An aspartate on an exposed loop is the landmark of this site on BUB3.3, a mitotic checkpoint protein from Arabidopsis thaliana. Three hydroxyl side chains of the starting nanobody converge on it. All structures and binding effects described here are predicted by computation, and none has been measured in a laboratory.

Target sequence: MSGDRLEFENPIEDAVSRLRFSPQSNNLLVASWDSYLRLYDVESSSLSLELNSQAALLDCCFENESTSFTSGSDGFIRRYDLNAGTVDTIGRHDDISTSIVYSYEKGEVISTGFDEKIKFWDTRQRESLVFSTDAGGAVGCVTVSGNNLVVCVDASMHIYDLRNLDEAFQSYASQVEVPIRCITSVPYSRGYAVGSVDGRVAVDFPNTSCSSEIKYSFRCHPKSRNGRLDGVCINAIEFSPCGSGTFVTGDNEGYVISWNAKSRRRLNELPRYSNSIASLAFDHTGELLAIASSHTYQDAKEKEEAPQVFIHRL

Starting nanobody: QVQLQESGGGLVQPGGSLRLSCAASGFTFSSYAMSWVRQAPGEGREWVSSISWSGGTKFYADSVKGRFTIARDNVKNTLYLLMDSLKSDDTAVYYCAKHKYGIPWARFDYWGQGTQVTVSS

Residues are numbered sequentially along each chain, not by an antibody scheme. The aspartate is the target's D95, and it accepts hydrogen bonds from S52, S54 and T57 in the binder's CDR2 loop, with W53 lying alongside. From CDR3, Y101, I103 and W105 gather around the target's W33, while K100 and R107 form salt bridges with the target's D14 and E304. This design is the first running best.

## Variant 1: T57Y, G102Y, P104F

Three binder positions become aromatic. T57 bonds to the target's D95 and rests on F114, G102 grazes S73 and I96, and P104 grazes I96. The variant underperforms in silico by a wide margin and is dropped. It has no reliable pose, so its contacts cannot be read. Bulky rings may crowd the site, or losing glycine and proline may reshape CDR3, but no single change can be blamed.

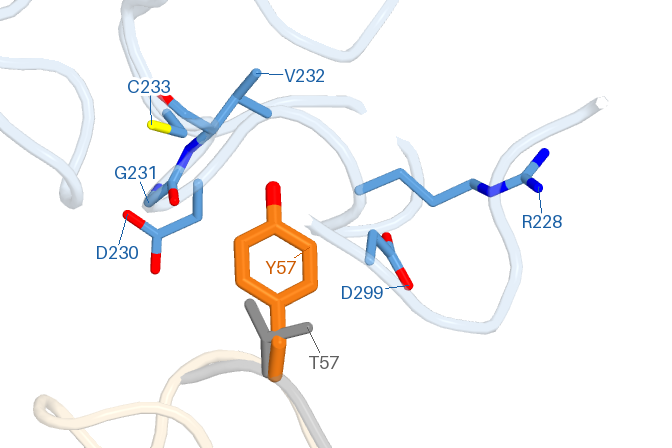
T57Y, with the old binder laid onto the new pose, shows the old side chain in gray, the new one in orange and target residues R228, D230, G231, V232, C233 and D299 in blue. In every panel, a dashed line is a polar contact in that particular model; the text counts only contacts that most of the models share.

## Variant 2: K58T, I103V

The binder's K58, in CDR2, has no lasting contact with the target, whereas I103 sits among the target's W33, L58, S73 and I96. Together the changes are expected to reduce affinity slightly, so the starting design stays. Valine, one carbon shorter, no longer reaches L58, and T58 stays clear of the target. Poorer filling of a largely hydrophobic patch is the likely cost.

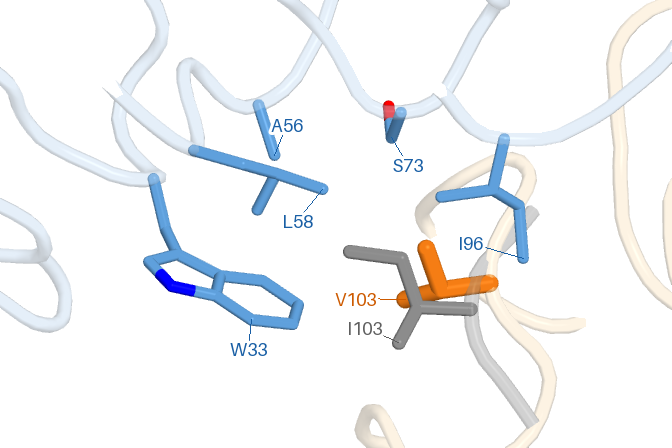
I103V is shown among target residues W33, A56, L58, S73 and I96.

## Variant 3: S52T, G56K, K58T

All three changes lie in CDR2, where S52 bonds to the target's D95, G56 brushes it, and K58 has no steady partner. This variant outperforms the start in silico and becomes the running best.

T52 keeps the hydrogen bond and, with its extra methyl group, also presses against D95 and I96. K56 lies against the target's D115, while T58 remains outside the interface. The binder's T57 shifts its hydrogen bond from D95 to the backbone of F114. Closer packing and a positive charge beside acidic loops are both plausible reasons, and this variant cannot separate them.

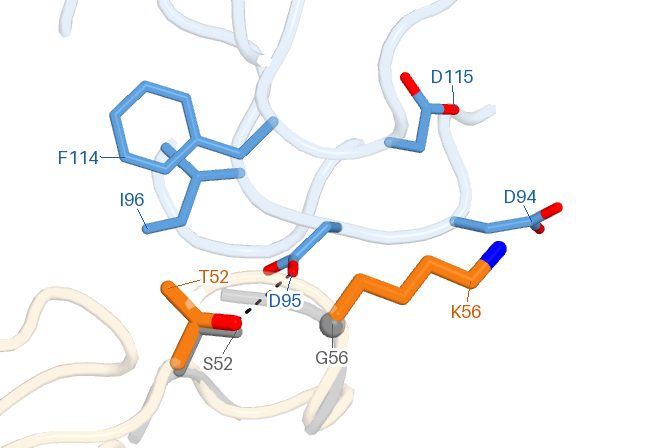
S52T and G56K appear with target residues D94, D95, I96, F114 and D115.

## Variant 4: T57V

The binder's T57 rests on the target's F114 and bonds to its backbone. Valine has a similar shape without the hydroxyl. Predicted affinity is about the same, and the change is not kept. V57 retains the packing and loses the bond, which suggests that this bond contributes little overall.

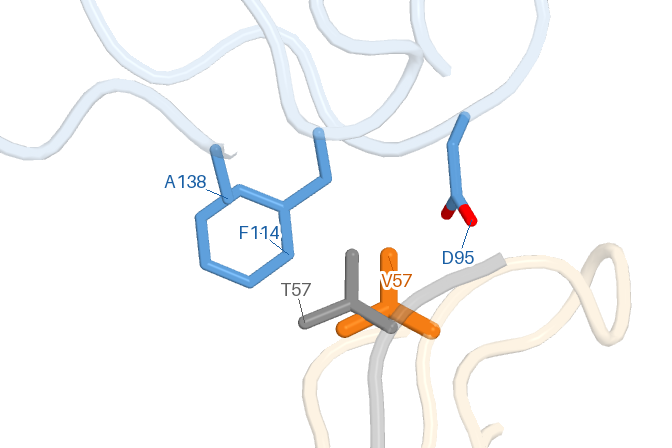
T57V is drawn beside target residues D95, F114 and A138.

## Variant 5: A106M

In CDR3, the small A106 only skims the target's W33 and Y297. Methionine here performs on a par with the running best in silico, so alanine stays. M106 lies against the target's Y297 and A300 and makes a backbone-to-backbone hydrogen bond with Y297, while several CDR2 contacts rearrange. The cost of ordering a flexible side chain may offset the added contact.

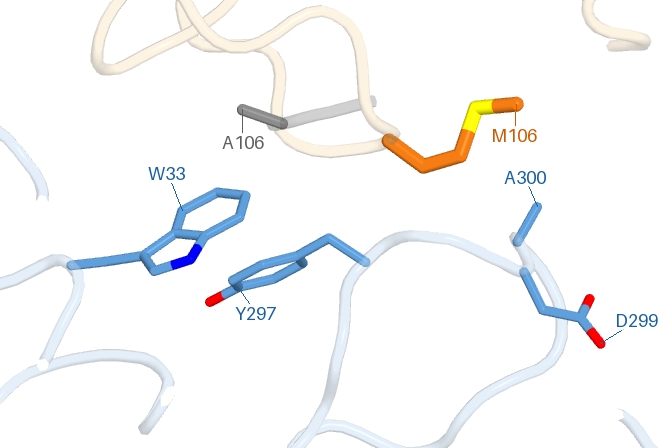
A106M is shown with target residues W33, Y297, D299 and A300.

## Variant 6: R107Q

The binder's R107 leans on the target's Y297 and forms a salt bridge with E304. Replacing it with neutral glutamine is expected to enhance affinity, and this becomes the running best. Q107 keeps the Y297 contact and gives up the salt bridge. Over in CDR2, the backbone of S54 gains a hydrogen bond to the target's D95. Exposed salt bridges often contribute little because water competes for both charges, but the local contacts do not explain a gain.

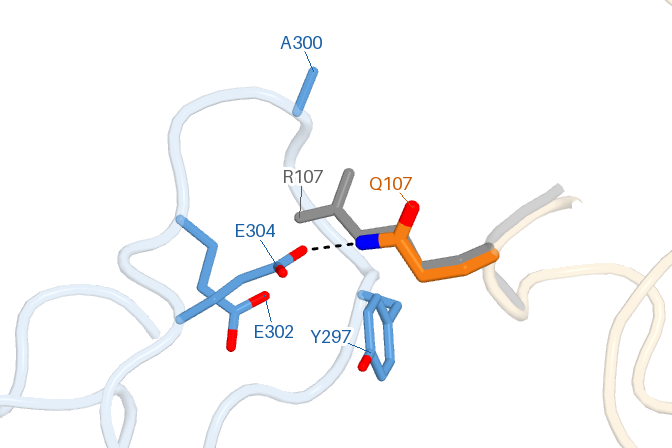
R107Q appears near target residues Y297, A300, E302 and E304.

## Variant 7: T57I, Q107K, Y110H

Here T57 starts against the target's F114 and Q107 against Y297, while Y110, in CDR3, has no stable contact. Computed binding is essentially unchanged, and the running best stands. I57 trades the bond to F114's backbone for broader packing on F114, E116 and A138, and K107 restores a salt bridge with E304. Gains and losses may cancel, or each may simply be small.

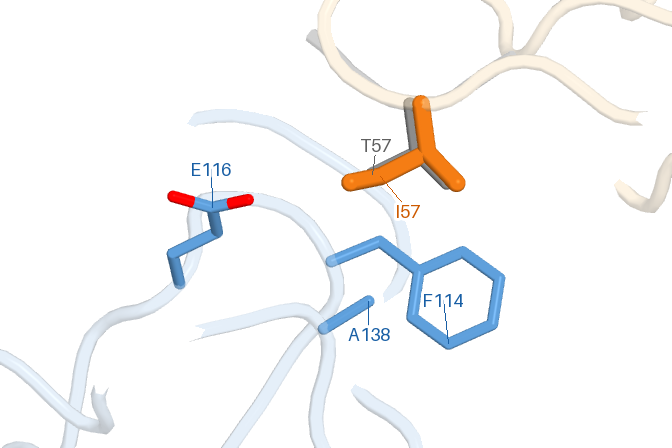
T57I is drawn with target residues F114, E116 and A138.

## Variant 8: T52S, S54T, Q107R

The binder's T52 bonds to the target's D95 and touches F114. S54 bonds to D95 through both side chain and backbone, and also to the backbone of D94. Q107 rests on Y297. These changes are expected to reduce affinity sharply and are discarded.

S52 keeps its hydrogen bond but loses its packing, and R107 regains the E304 salt bridge. T54 retains only the side-chain bond to D95 from serine's network, and the binder's K56 loses contact with D115 and E116. A branched residue at 54 may distort this closely fitted turn, although that change is not tested alone.

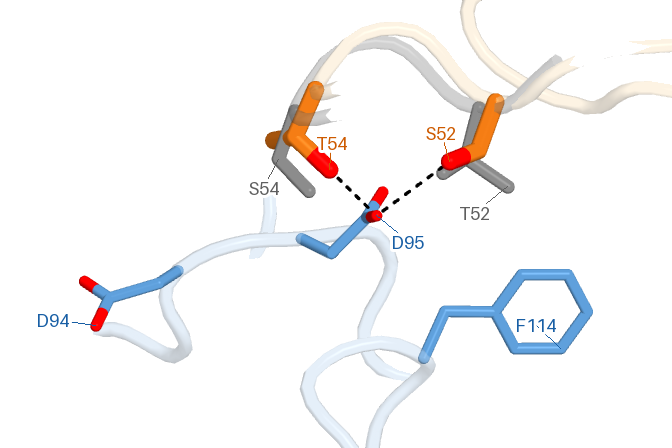
S54T and T52S are shown with target residues D94, D95 and F114.

## Variant 9: F59V

At the end of CDR2, the ring of F59 meets the target's F114. With valine in its place, the design underperforms in silico, so phenylalanine is retained. V59 has no steady contact with the target, and some hydrogen bonds elsewhere shift. Valine is probably too short to replace the packing between the two aromatic rings.

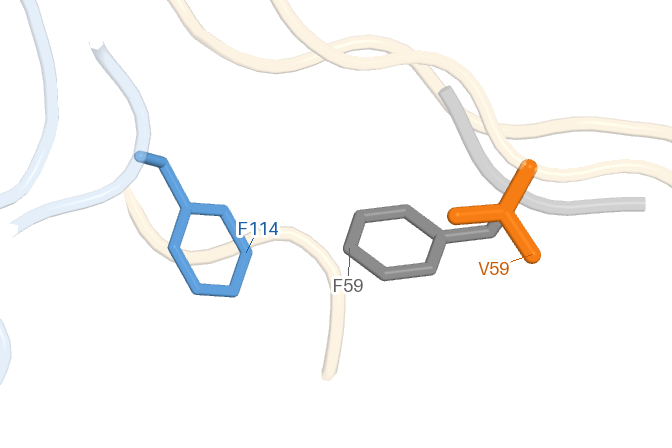
F59V appears opposite the target's F114.

## Variant 10: T52S, T57I, Y110H

Before these changes, T52 contacts the target's D95 and F114, T57 contacts F114, and Y110 lies outside the interface. The variant is level with the running best in silico and is not carried forward. S52 keeps only its bond to D95, while I57 spreads over F114, E116 and A138. Serine at 52 is thus tolerable in this setting, which adds to the suspicion that S54T harmed variant 8.

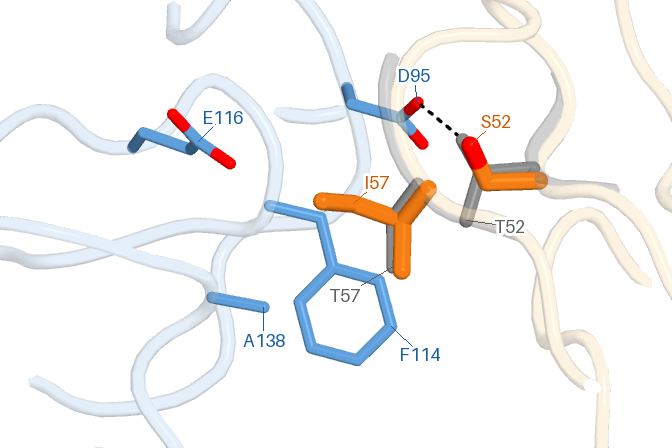
T57I and T52S are drawn with target residues D95, F114, E116 and A138.

## Variant 11: F27G, Q107R

F27, in CDR1, makes no sustained contact with the target, and Q107 lies on the target's Y297. The pair of changes outperforms the running best in silico, and both are kept.

R107 now lies against both Y297 and E304 and re-forms the salt bridge. G27 stays off the target, and the binder's W53 gains contact with I96. Arginine fared worse than glutamine earlier, so the salt bridge is an unconvincing explanation. In fact, this design differs from variant 3 only by F27G, which points to an indirect effect of glycine, perhaps on how neighbouring loops settle.

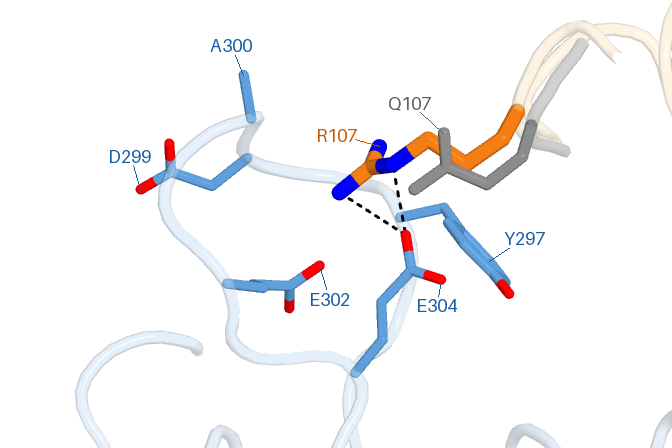
Q107R is shown near target residues Y297, D299, A300, E302 and E304.

## Variant 12: A106V

In the running best, the binder's A106 rests on the target's W33. Enlarging it to valine leaves predicted affinity much as it was, and alanine remains. V106 also touches W33, but the binder's I103 and W105 lose that contact, with W105 picking up L58 and Y297. The extra bulk seems merely to redistribute the packing.

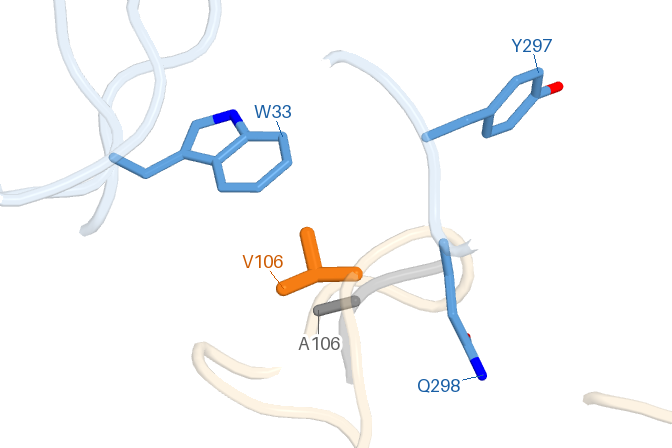
A106V appears with target residues W33, Y297 and Q298.

## Variant 13: K100R

By now the binder's K100 makes only glancing contact with the target's D14. Arginine is expected neither to enhance nor to reduce affinity appreciably, so it is not adopted. R100 bonds to Y297 and forms a salt bridge with E304, while the binder's T57 loses its packing on F114. Since R107 already pairs with E304, a second positive partner may add little.

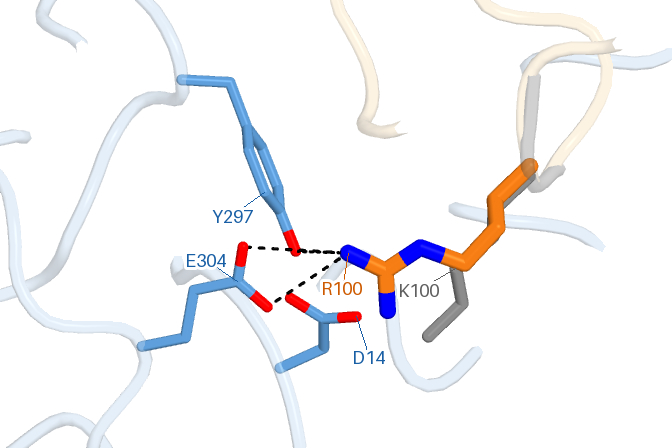
K100R is drawn with target residues D14, Y297 and E304.

## Variant 14: T52S, T57V, K65R

T52 bonds to the target's D95, T57 bonds to the backbone of F114, and both lie against F114. The framework residue K65 has no regular target contact. In silico the result is roughly a tie, and the running best holds. S52 keeps the D95 bond, V57 touches F114 and A138, and R65 stays uninvolved. These conservative changes appear to preserve what matters at each position.

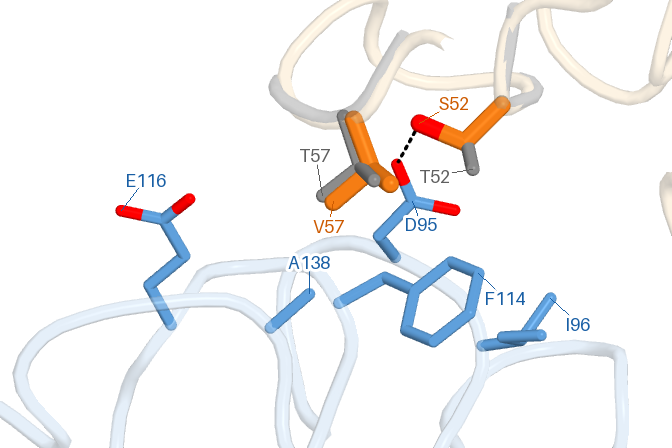
T57V and T52S are shown with target residues D95, I96, F114, E116 and A138.

## The overall best and what the site favors

Variant 11 is the best design, carrying F27G, S52T, G56K and K58T. It far outperforms the start in silico, and its interface is predicted with confidence.

Final nanobody: QVQLQESGGGLVQPGGSLRLSCAASGGTFSSYAMSWVRQAPGEGREWVSSITWSGKTTFYADSVKGRFTIARDNVKNTLYLLMDSLKSDDTAVYYCAKHKYGIPWARFDYWGQGTQVTVSS

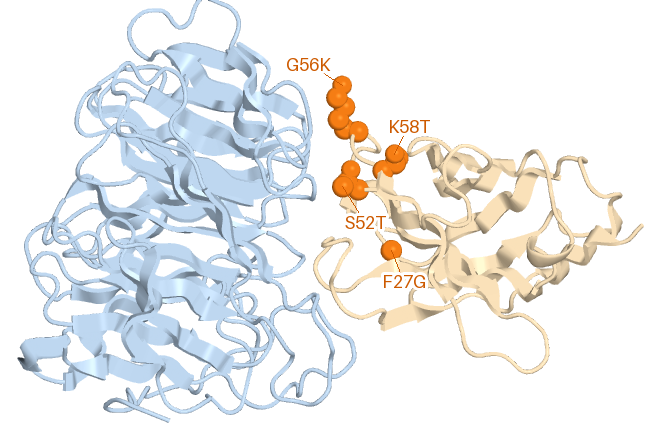
The final complex shows the target in pale blue and the binder in pale orange, with side chains that differ from the start as orange spheres.

The predictions favor a CDR2 that surrounds the target's D95 with small hydroxyl side chains: serine at 54, and threonine at 52, where serine can be tolerated. Between them, W53 covers the neighbouring loops, and a lysine at 56 accompanies improvement and reaches the acidic D115 and E116. The target's F114 is better served by phenylalanine than by valine at binder position 59, while position 57 accepts threonine, valine or isoleucine.

In CDR3, the favored design sets Y101, I103, W105 and A106 around the target's W33, with no evident benefit from more bulk at 106. Position 107 suits arginine or glutamine lying on the target's Y297, depending on the rest of the binder, and glycine at 27 appears to help from outside the interface. Adding salt bridges to E304 brings no dependable predicted gain. The predictions argue against shortening F59 or, less strongly, I103, against introducing aromatic rings at 57, 102 and 104 together, and probably against branching at 54.